A minibinder against an ABM domain-containing protein from Methanospirillum

The starting design is a 77-residue minibinder that lays its first helix against a largely helical face of the target, an ABM domain-containing protein from Methanospirillum. All structures and outcomes here are computed, so the effects on binding, however plausible, remain unmeasured predictions.

Target sequence: MSMLVVIAECRILPDHWQEFEEEMEIITELVKSESGCLRYDTTTSIEEPGLFYIIEEWESKEHFNAHLKTPHMVNHKNVAATWAAKPVRLSLYEVLTIQHIEI

Starting binder sequence: MRRIIDEYTPDDKLLAEYLLMRRIAYLRRKAEETTDEEKKAEYEKERGEAEAALEAVEKDEAIIEIDDDGNLYAYTN

Backbone model:
């Protein structure tokens, strides 16, 4: 069963950056308790204000699909859609393994 | 119509926690923004009630109602 890496590219309207940051703090806490969630981190772009990347790792694509169907994620998506400057872009990477190397 | 949740599924619990955490954040922000002493006290009281409800949900000690508009009501057993 392949693991899944997801990168969500979110461009948020300037009037809503603080609201989005607060929302991501809340949703991250809940998502990390979901079955199969291995990583769920929100980051900001140094080069482009208002660009956020959510970096996700899931035990499987099935776990990620179940995550998307949870009522809290459905609610989150509807709220966050009103703040987005463009549709959120999801990039899904099915991987066989993840190797961590310290430098 | 209010939907009463008296036996939690994991999804129902997480939704309730999410909605309460958002309400707490909203009330904190409103209390910080207002200069009206009476409104500030009202926001702080409501935030305290929402925090108590969240604690009860986390401990599986709350009865949860969610209406068609997505408003959440929590009651202790």
């Amino acid at each position: 069963m392949s693991m899944l890496v997801v990168i969500a590219e979110c461009r948020i309207l300037p009037d809503h950056w603080q609201e989005f940051e607060e929302e991501m703090e809340i949703i991250t806490e809940l998502v990390k308790s979901e079955s199969g969630c291995l990583r769920y981190d929100t980051t900001t772009s140094i080069e482009e204000p208002g660009l956020f990347y959510i970096i996700e790792e899931w035990e499987s694509k099935e776990h990620f699909n179940a995550h998307l169907k949870t009522p809290h994620m459905v609610n989150h998506k509807n709220v966050a859609a009103t703040w987005a400057a463009k549709p959120v872009r999801l990039s899904l990477y099915e991987v066989l393994t993840i190797q961590h190397i310290e430098i | 119509m209010r939907r009463i949740i008296d036996e939690y599924t994991p999804d129902d619990k997480l939704l309730a926690e999410y909605l309460l955490m958002r309400r707490i954040a909203y009330l904190r922000r409103k209390a910080e923004e207002t200069t009206d002493e009476e409104k500030k006290a009202e926001y702080e009281k409501e935030r305290g009630e929402a925090e108590a409800a969240l604690e009860a949900v986390e401990k599986d000690e709350a009865i949860i109602e969610i209406d068609d508009d997505g408003n959440l009501y929590a009651y202790t057993n």

Binder Tyr18 sits mid-interface, hydrogen bonding to target Glu23 and lying among target Ile26, Ile27, Leu30, His72, Asn75 and His76. On one side, binder Asp11, Leu14 and Leu15 cover target Pro71 and His72. On the other, binder Met21 rests on target Ile26, binder Arg22 pairs with target Glu23 and touches Val79, and binder Arg29 pairs with target Glu22. Each mutant is a changed binder, compared with the working design, the best one so far.

The first mutant, Met21→Ile with Arg22→Lys, ranks lower. It has no reliable pose, so its contacts cannot be read. Lysine keeps the charge that suits target Glu23, whereas branched isoleucine may fit target Ile26 less well than flexible methionine, but the two changes are not separated.

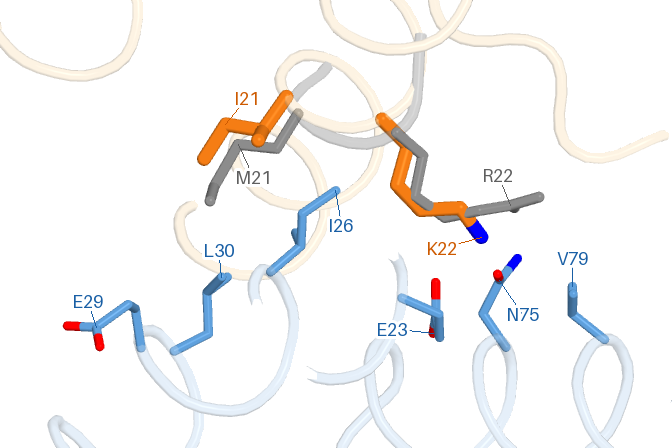
Arg22→Lys and Met21→Ile near target Glu23, Ile26 and Val79, with old side chains gray, new ones orange and target residues blue. These views use one predicted model apiece and draw its polar contacts as dashes; only those that persist from model to model count as bonds in the text.

With Leu15→Thr and Tyr18→Met, the modelled interaction is about unchanged. Thr15 leaves target Pro71 and His72 and only grazes Asn75. Met18 keeps target Leu30, His72 and Asn75 but loses the rest of the tyrosine's contacts, including its hydrogen bond. New contacts may compensate: binder Leu14 reaches target Pro71, binder Arg22 hydrogen bonds to target Asn75, and binder Ala25 meets target Glu22. The working design stays.

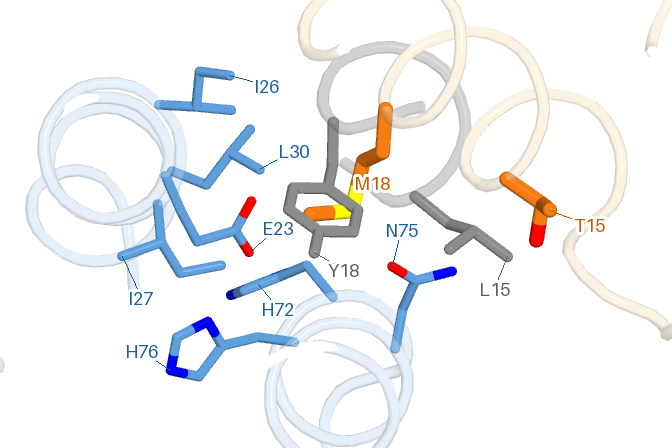
Tyr18→Met and Leu15→Thr beside target Glu23, Leu30, His72 and Asn75.

Combining Asp11→Tyr, Leu15→His and Arg22→Val has a strongly negative predicted effect. No dependable pose emerges. Valine cannot form a salt bridge with target Glu23, and two new rings may crowd the area around target Pro71.

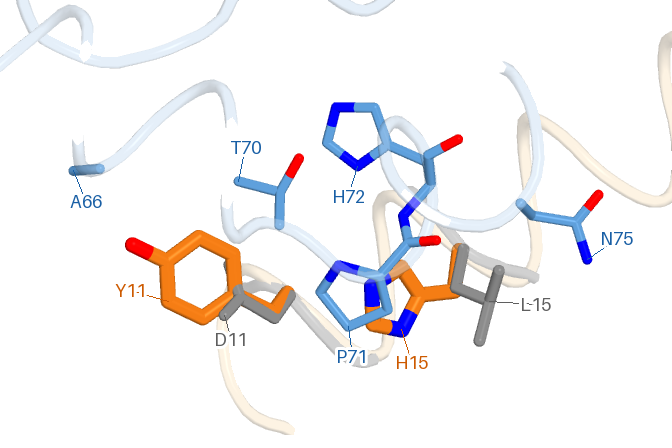
Leu15→His and Asp11→Tyr near target Pro71 and His72, with the mutant laid onto the earlier design's pose.

The mutant carrying Glu17→Met, Arg22→Met, Arg47→Ala and Ala53→Val ranks worse. Its placement is uncertain. Binder positions 47 and 53, on the second helix, had no stable target contact, and Glu17 only brushed target Leu30, so losing the charge opposite target Glu23 is a plausible cause.

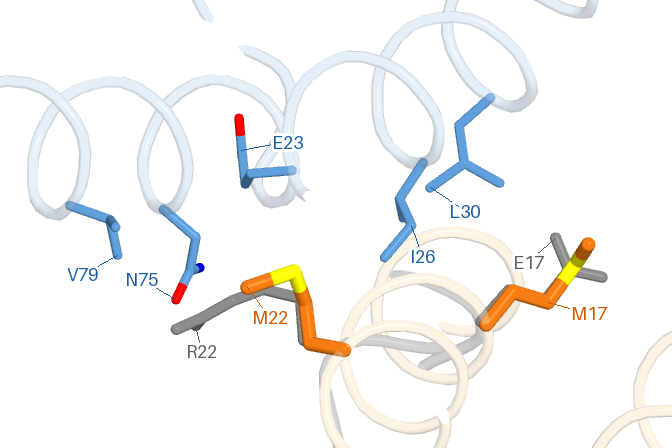
Arg22→Met and Glu17→Met near target Glu23 and Leu30.

When Asp11→Glu, Leu15→Ile, Met21→Ile and Arg22→Leu come together, the modelled interaction gets much weaker. The binder finds no settled position. Leucine cannot pair with target Glu23, and the isoleucines, branched next to the backbone, may suit both the helix and its packing on target Pro71 and Ile26 less well.

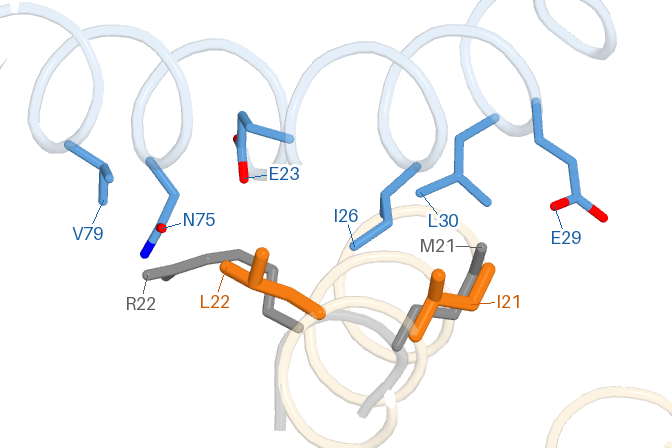
Arg22→Leu and Met21→Ile near target Glu23 and Ile26, with the mutant superimposed on the earlier pose.

Leu15→Thr, Leu19→Gln and Met21→Glu together rank far lower. The pose is again unreliable. Thr15 has already appeared without net cost, and Leu19 only skimmed target Asn75. Suspicion therefore falls on Glu21, which would bring a negative charge to hydrophobic target Ile26 on an acidic helix.

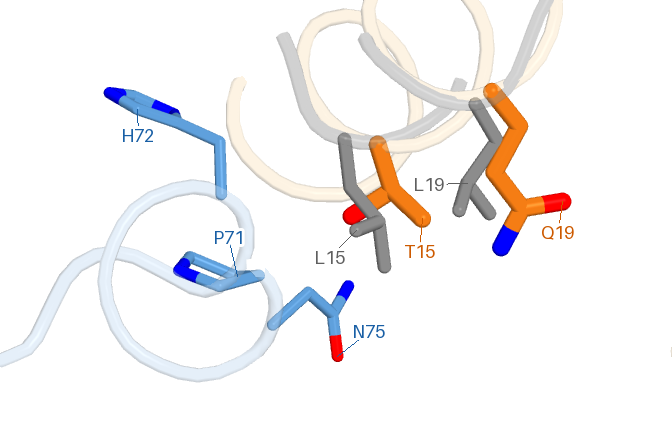
Leu15→Thr and Leu19→Gln beside target Pro71, His72 and Asn75.

For Asp11→Asn, Leu15→Phe, Tyr18→Arg and Arg22→Ser, the predicted effect is heavily negative. No trustworthy arrangement results. Arginine would put a charge into the partly hydrophobic site that held the tyrosine ring, while short, neutral serine cannot replace the salt bridge to target Glu23.

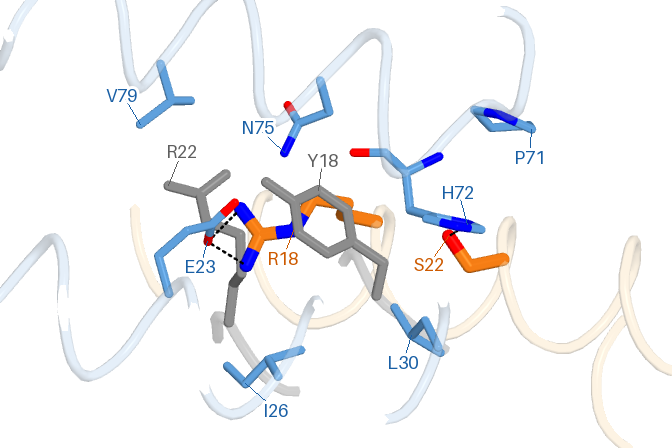
Tyr18→Arg and Arg22→Ser among target Glu23, Ile26, Leu30 and His72.

A mutant with Leu14→Met, Leu15→Phe, Glu17→Asp and Tyr18→Ile ranks far worse. Its docking is unresolved. Isoleucine may lack the reach that tyrosine and methionine have toward target Leu30 and His72, and phenylalanine may be too bulky beside target Pro71.

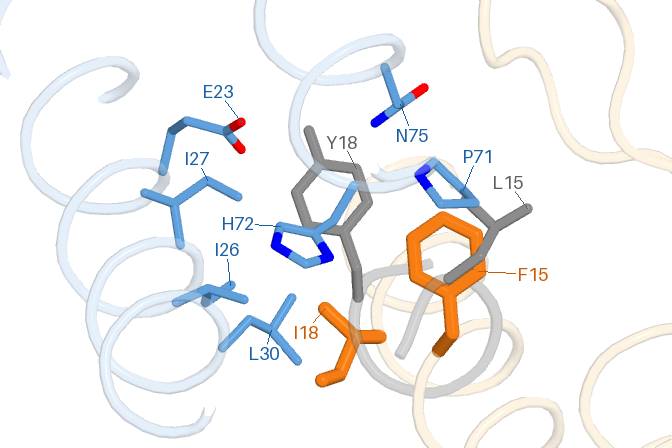
Tyr18→Ile and Leu15→Phe near target Leu30, Pro71 and His72.

Tyr18→Ser, Leu19→Phe and Met21→Ile make the modelled interaction far weaker. With no credible pose, the explanation rests on the old contacts. Serine keeps a hydroxyl but would leave the ring's space beside target Ile27 and Leu30 empty. Ile21 is also present, as in two earlier mutants that ranked lower.

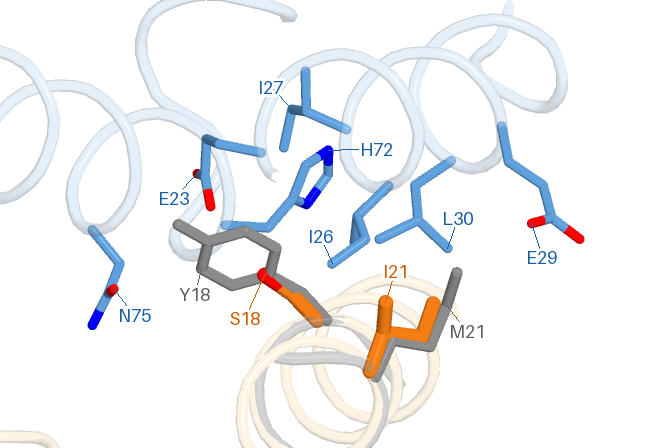
Tyr18→Ser and Met21→Ile near target Ile26, Ile27 and Leu30, with the mutant overlaid on the earlier pose.

The set Asp11→Glu, Glu17→Gln, Leu19→Asn and Arg22→Lys ranks about level. Glu11 still touches target Pro71, Gln17 settles on target Leu30, and Asn19 has no lasting contact. Lys22 keeps the salt bridge to target Glu23 while trading Val79 for Ile26, which suggests that Ile21 was the greater problem in the first mutant. Binder Glu58 now lies near target Glu29, a like charge. The working design is retained.

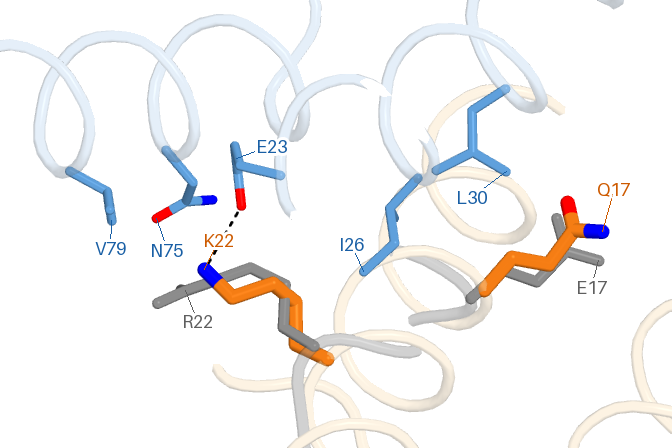
Arg22→Lys and Glu17→Gln beside target Glu23, Ile26, Leu30 and Val79.

With Leu14→Arg and Glu17→Met, the modelled interaction gets stronger. Leu14 touched only target His72, whereas Arg14 keeps that contact, reaches target Glu34, and hydrogen bonds to both the backbone and side chain of target Ser33. Met17 turns a glancing contact with target Leu30 into hydrophobic packing. Either change may contribute, although binder Glu58 again lies near target Glu29. Both enter the working design.

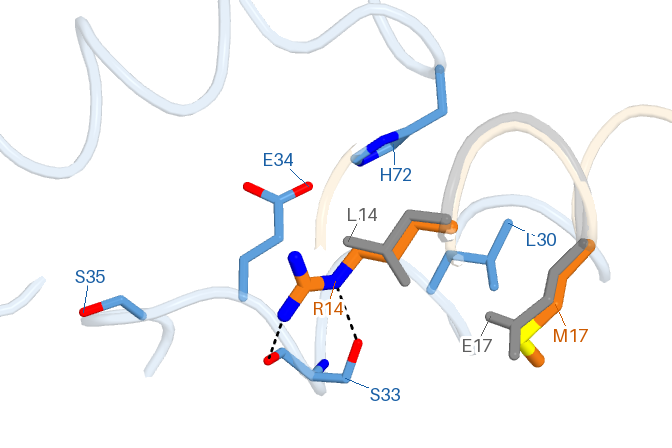
Leu14→Arg and Glu17→Met beside target Leu30, Ser33, Glu34 and His72.

Adding Asp12→Glu, Ala25→Lys and Ala53→Val has a positive predicted effect. Ala25 scarcely reached target Glu22 and Ile26, while Lys25 lies against both and forms a salt bridge with target Glu25. Binder Arg22 also gains target Ile26. Glu12 and Val53 make no persistent target contact, but the lysine's share is not isolated. All three are carried forward.

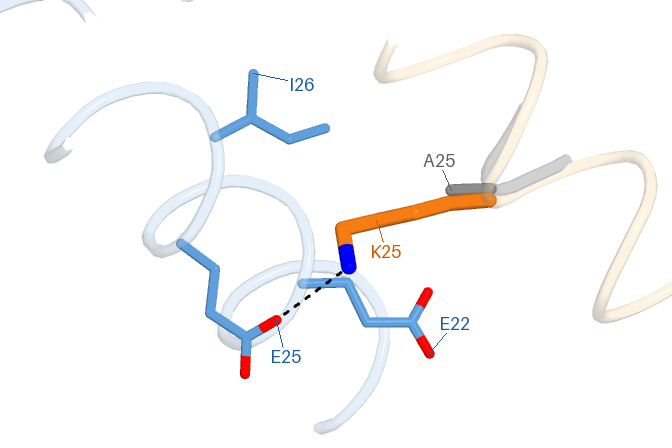
Ala25→Lys beside target Glu22, Glu25 and Ile26.

The mutant with Leu27→Asn, Lys30→Met, Glu33→Arg and Glu58→Lys ranks higher. Lys58 removes the like-charge pairing with target Glu29, though it only grazes that residue, and Arg33 lightly touches target Gln18. Asn27 and Met30 stay off the interface. Reversing two negative charges near an acidic surface plausibly helps, and all four changes are kept.

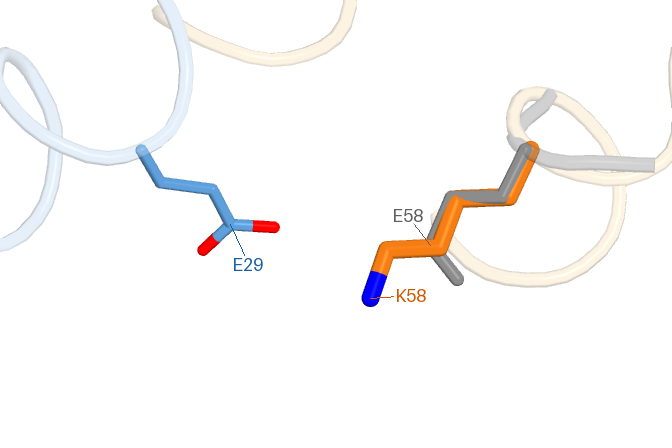
Glu58→Lys near target Glu29.

Pro10→Gln, Arg23→Lys, Lys25→Ala and Ile64→Leu together rank better. The contacts do not explain this. Ala25 keeps target Glu22 but gives up Ile26 and the salt bridge to Glu25, binder Arg22 also loses target Ile26, and the other three positions have no regular target contact. That salt bridge appears dispensable, and this mutant becomes the working design.

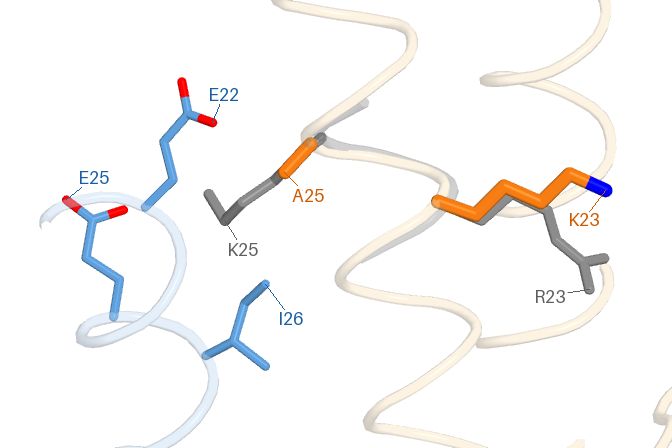
Lys25→Ala and Arg23→Lys, with target Glu22, Glu25 and Ile26.

After Met21→Ser and Arg29→Lys, the modelled interaction gets much weaker. In the working design, Met21 spans target Ile26 and Glu29, while Arg29 lies against target Gln18 and pairs with Glu19 and Glu22. Ser21 keeps only Ile26, Lys29 keeps only the Glu22 bridge, and binder Arg33 loses a hydrogen bond it had acquired with target Gln18. Lysine preserves the charge, but perhaps cannot serve two carboxylates as arginine's broad guanidinium can. Either change could be responsible.

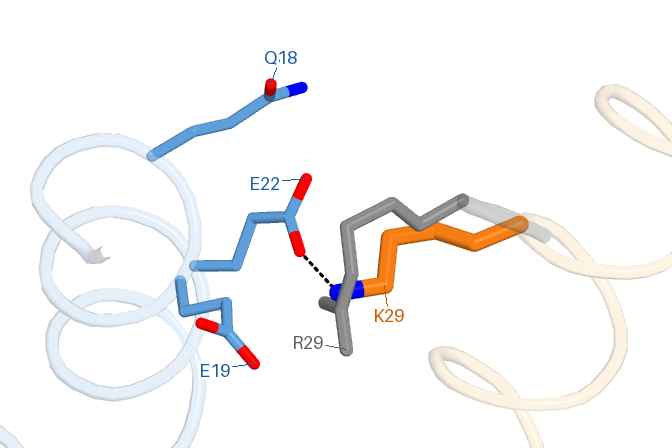
Arg29→Lys beside target Gln18, Glu19 and Glu22.

Introducing Asp11→Leu, Arg14→Tyr, Tyr18→Arg and Met21→Phe has a large negative predicted effect. No well-defined pose remains. The changes put the hydrogen bonds to target Ser33 at risk, place a charge beside target Leu30, and set a rigid ring against target Ile26. The working design stands.

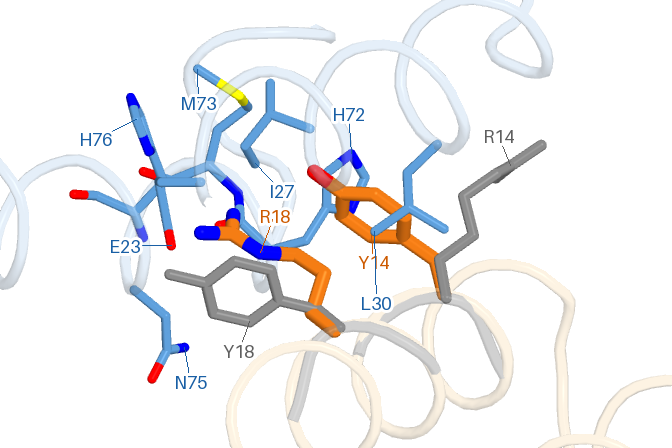
Tyr18→Arg and Arg14→Tyr near target Glu23, Leu30 and His72, with the mutant placed on the earlier pose.

The best design overall is the one produced by Pro10→Gln, Arg23→Lys, Lys25→Ala and Ile64→Leu. It also retains Asp12→Glu, Leu14→Arg, Glu17→Met, Leu27→Asn, Lys30→Met, Glu33→Arg, Ala53→Val and Glu58→Lys. It ranks far higher than the start, and its interface is predicted with confidence.

Final binder sequence: MRRIIDEYTQDEKRLAMYLLMRKIAYNRRMAERTTDEEKKAEYEKERGEAEAVLEAVKKDEAILEIDDDGNLYAYTN

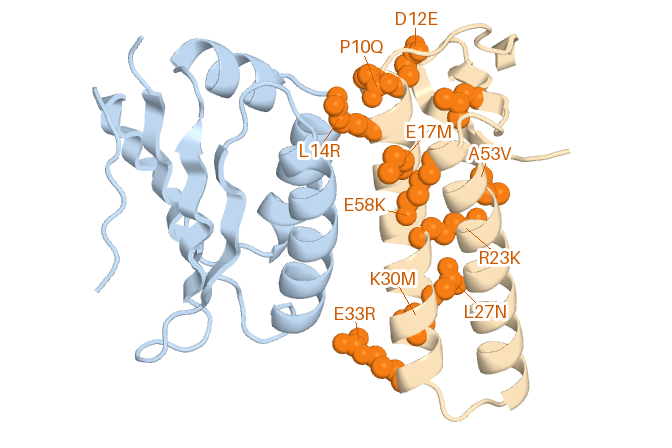
The whole final complex, with the target pale blue, the binder pale orange and side chains that differ from the start as orange spheres.

For this target, the predictions favor a helix with a hydrophobic middle and long, positive side chains around it. Binder position 18 suits tyrosine, which fills the site around target Ile27, Leu30 and His72 and hydrogen bonds to Glu23, though methionine is tolerated in one combination. Methionines at binder positions 17 and 21 cover target Leu30 and Ile26, while binder Asp11 and Leu15 rest on target Pro71. Binder position 22 favors arginine or lysine opposite target Glu23. Arginine is favored at binder position 14 for target Ser33, at 29 for target Glu19 and Glu22, and at 33 for target Gln18.

The predictions disfavor a neutral residue at binder position 22, replacing Met21, putting serine, isoleucine or arginine at 18, rings at 15, and perhaps acidic side chains facing the target's glutamates. Since every mutant combines changes, these preferences are inferences from the overall pattern.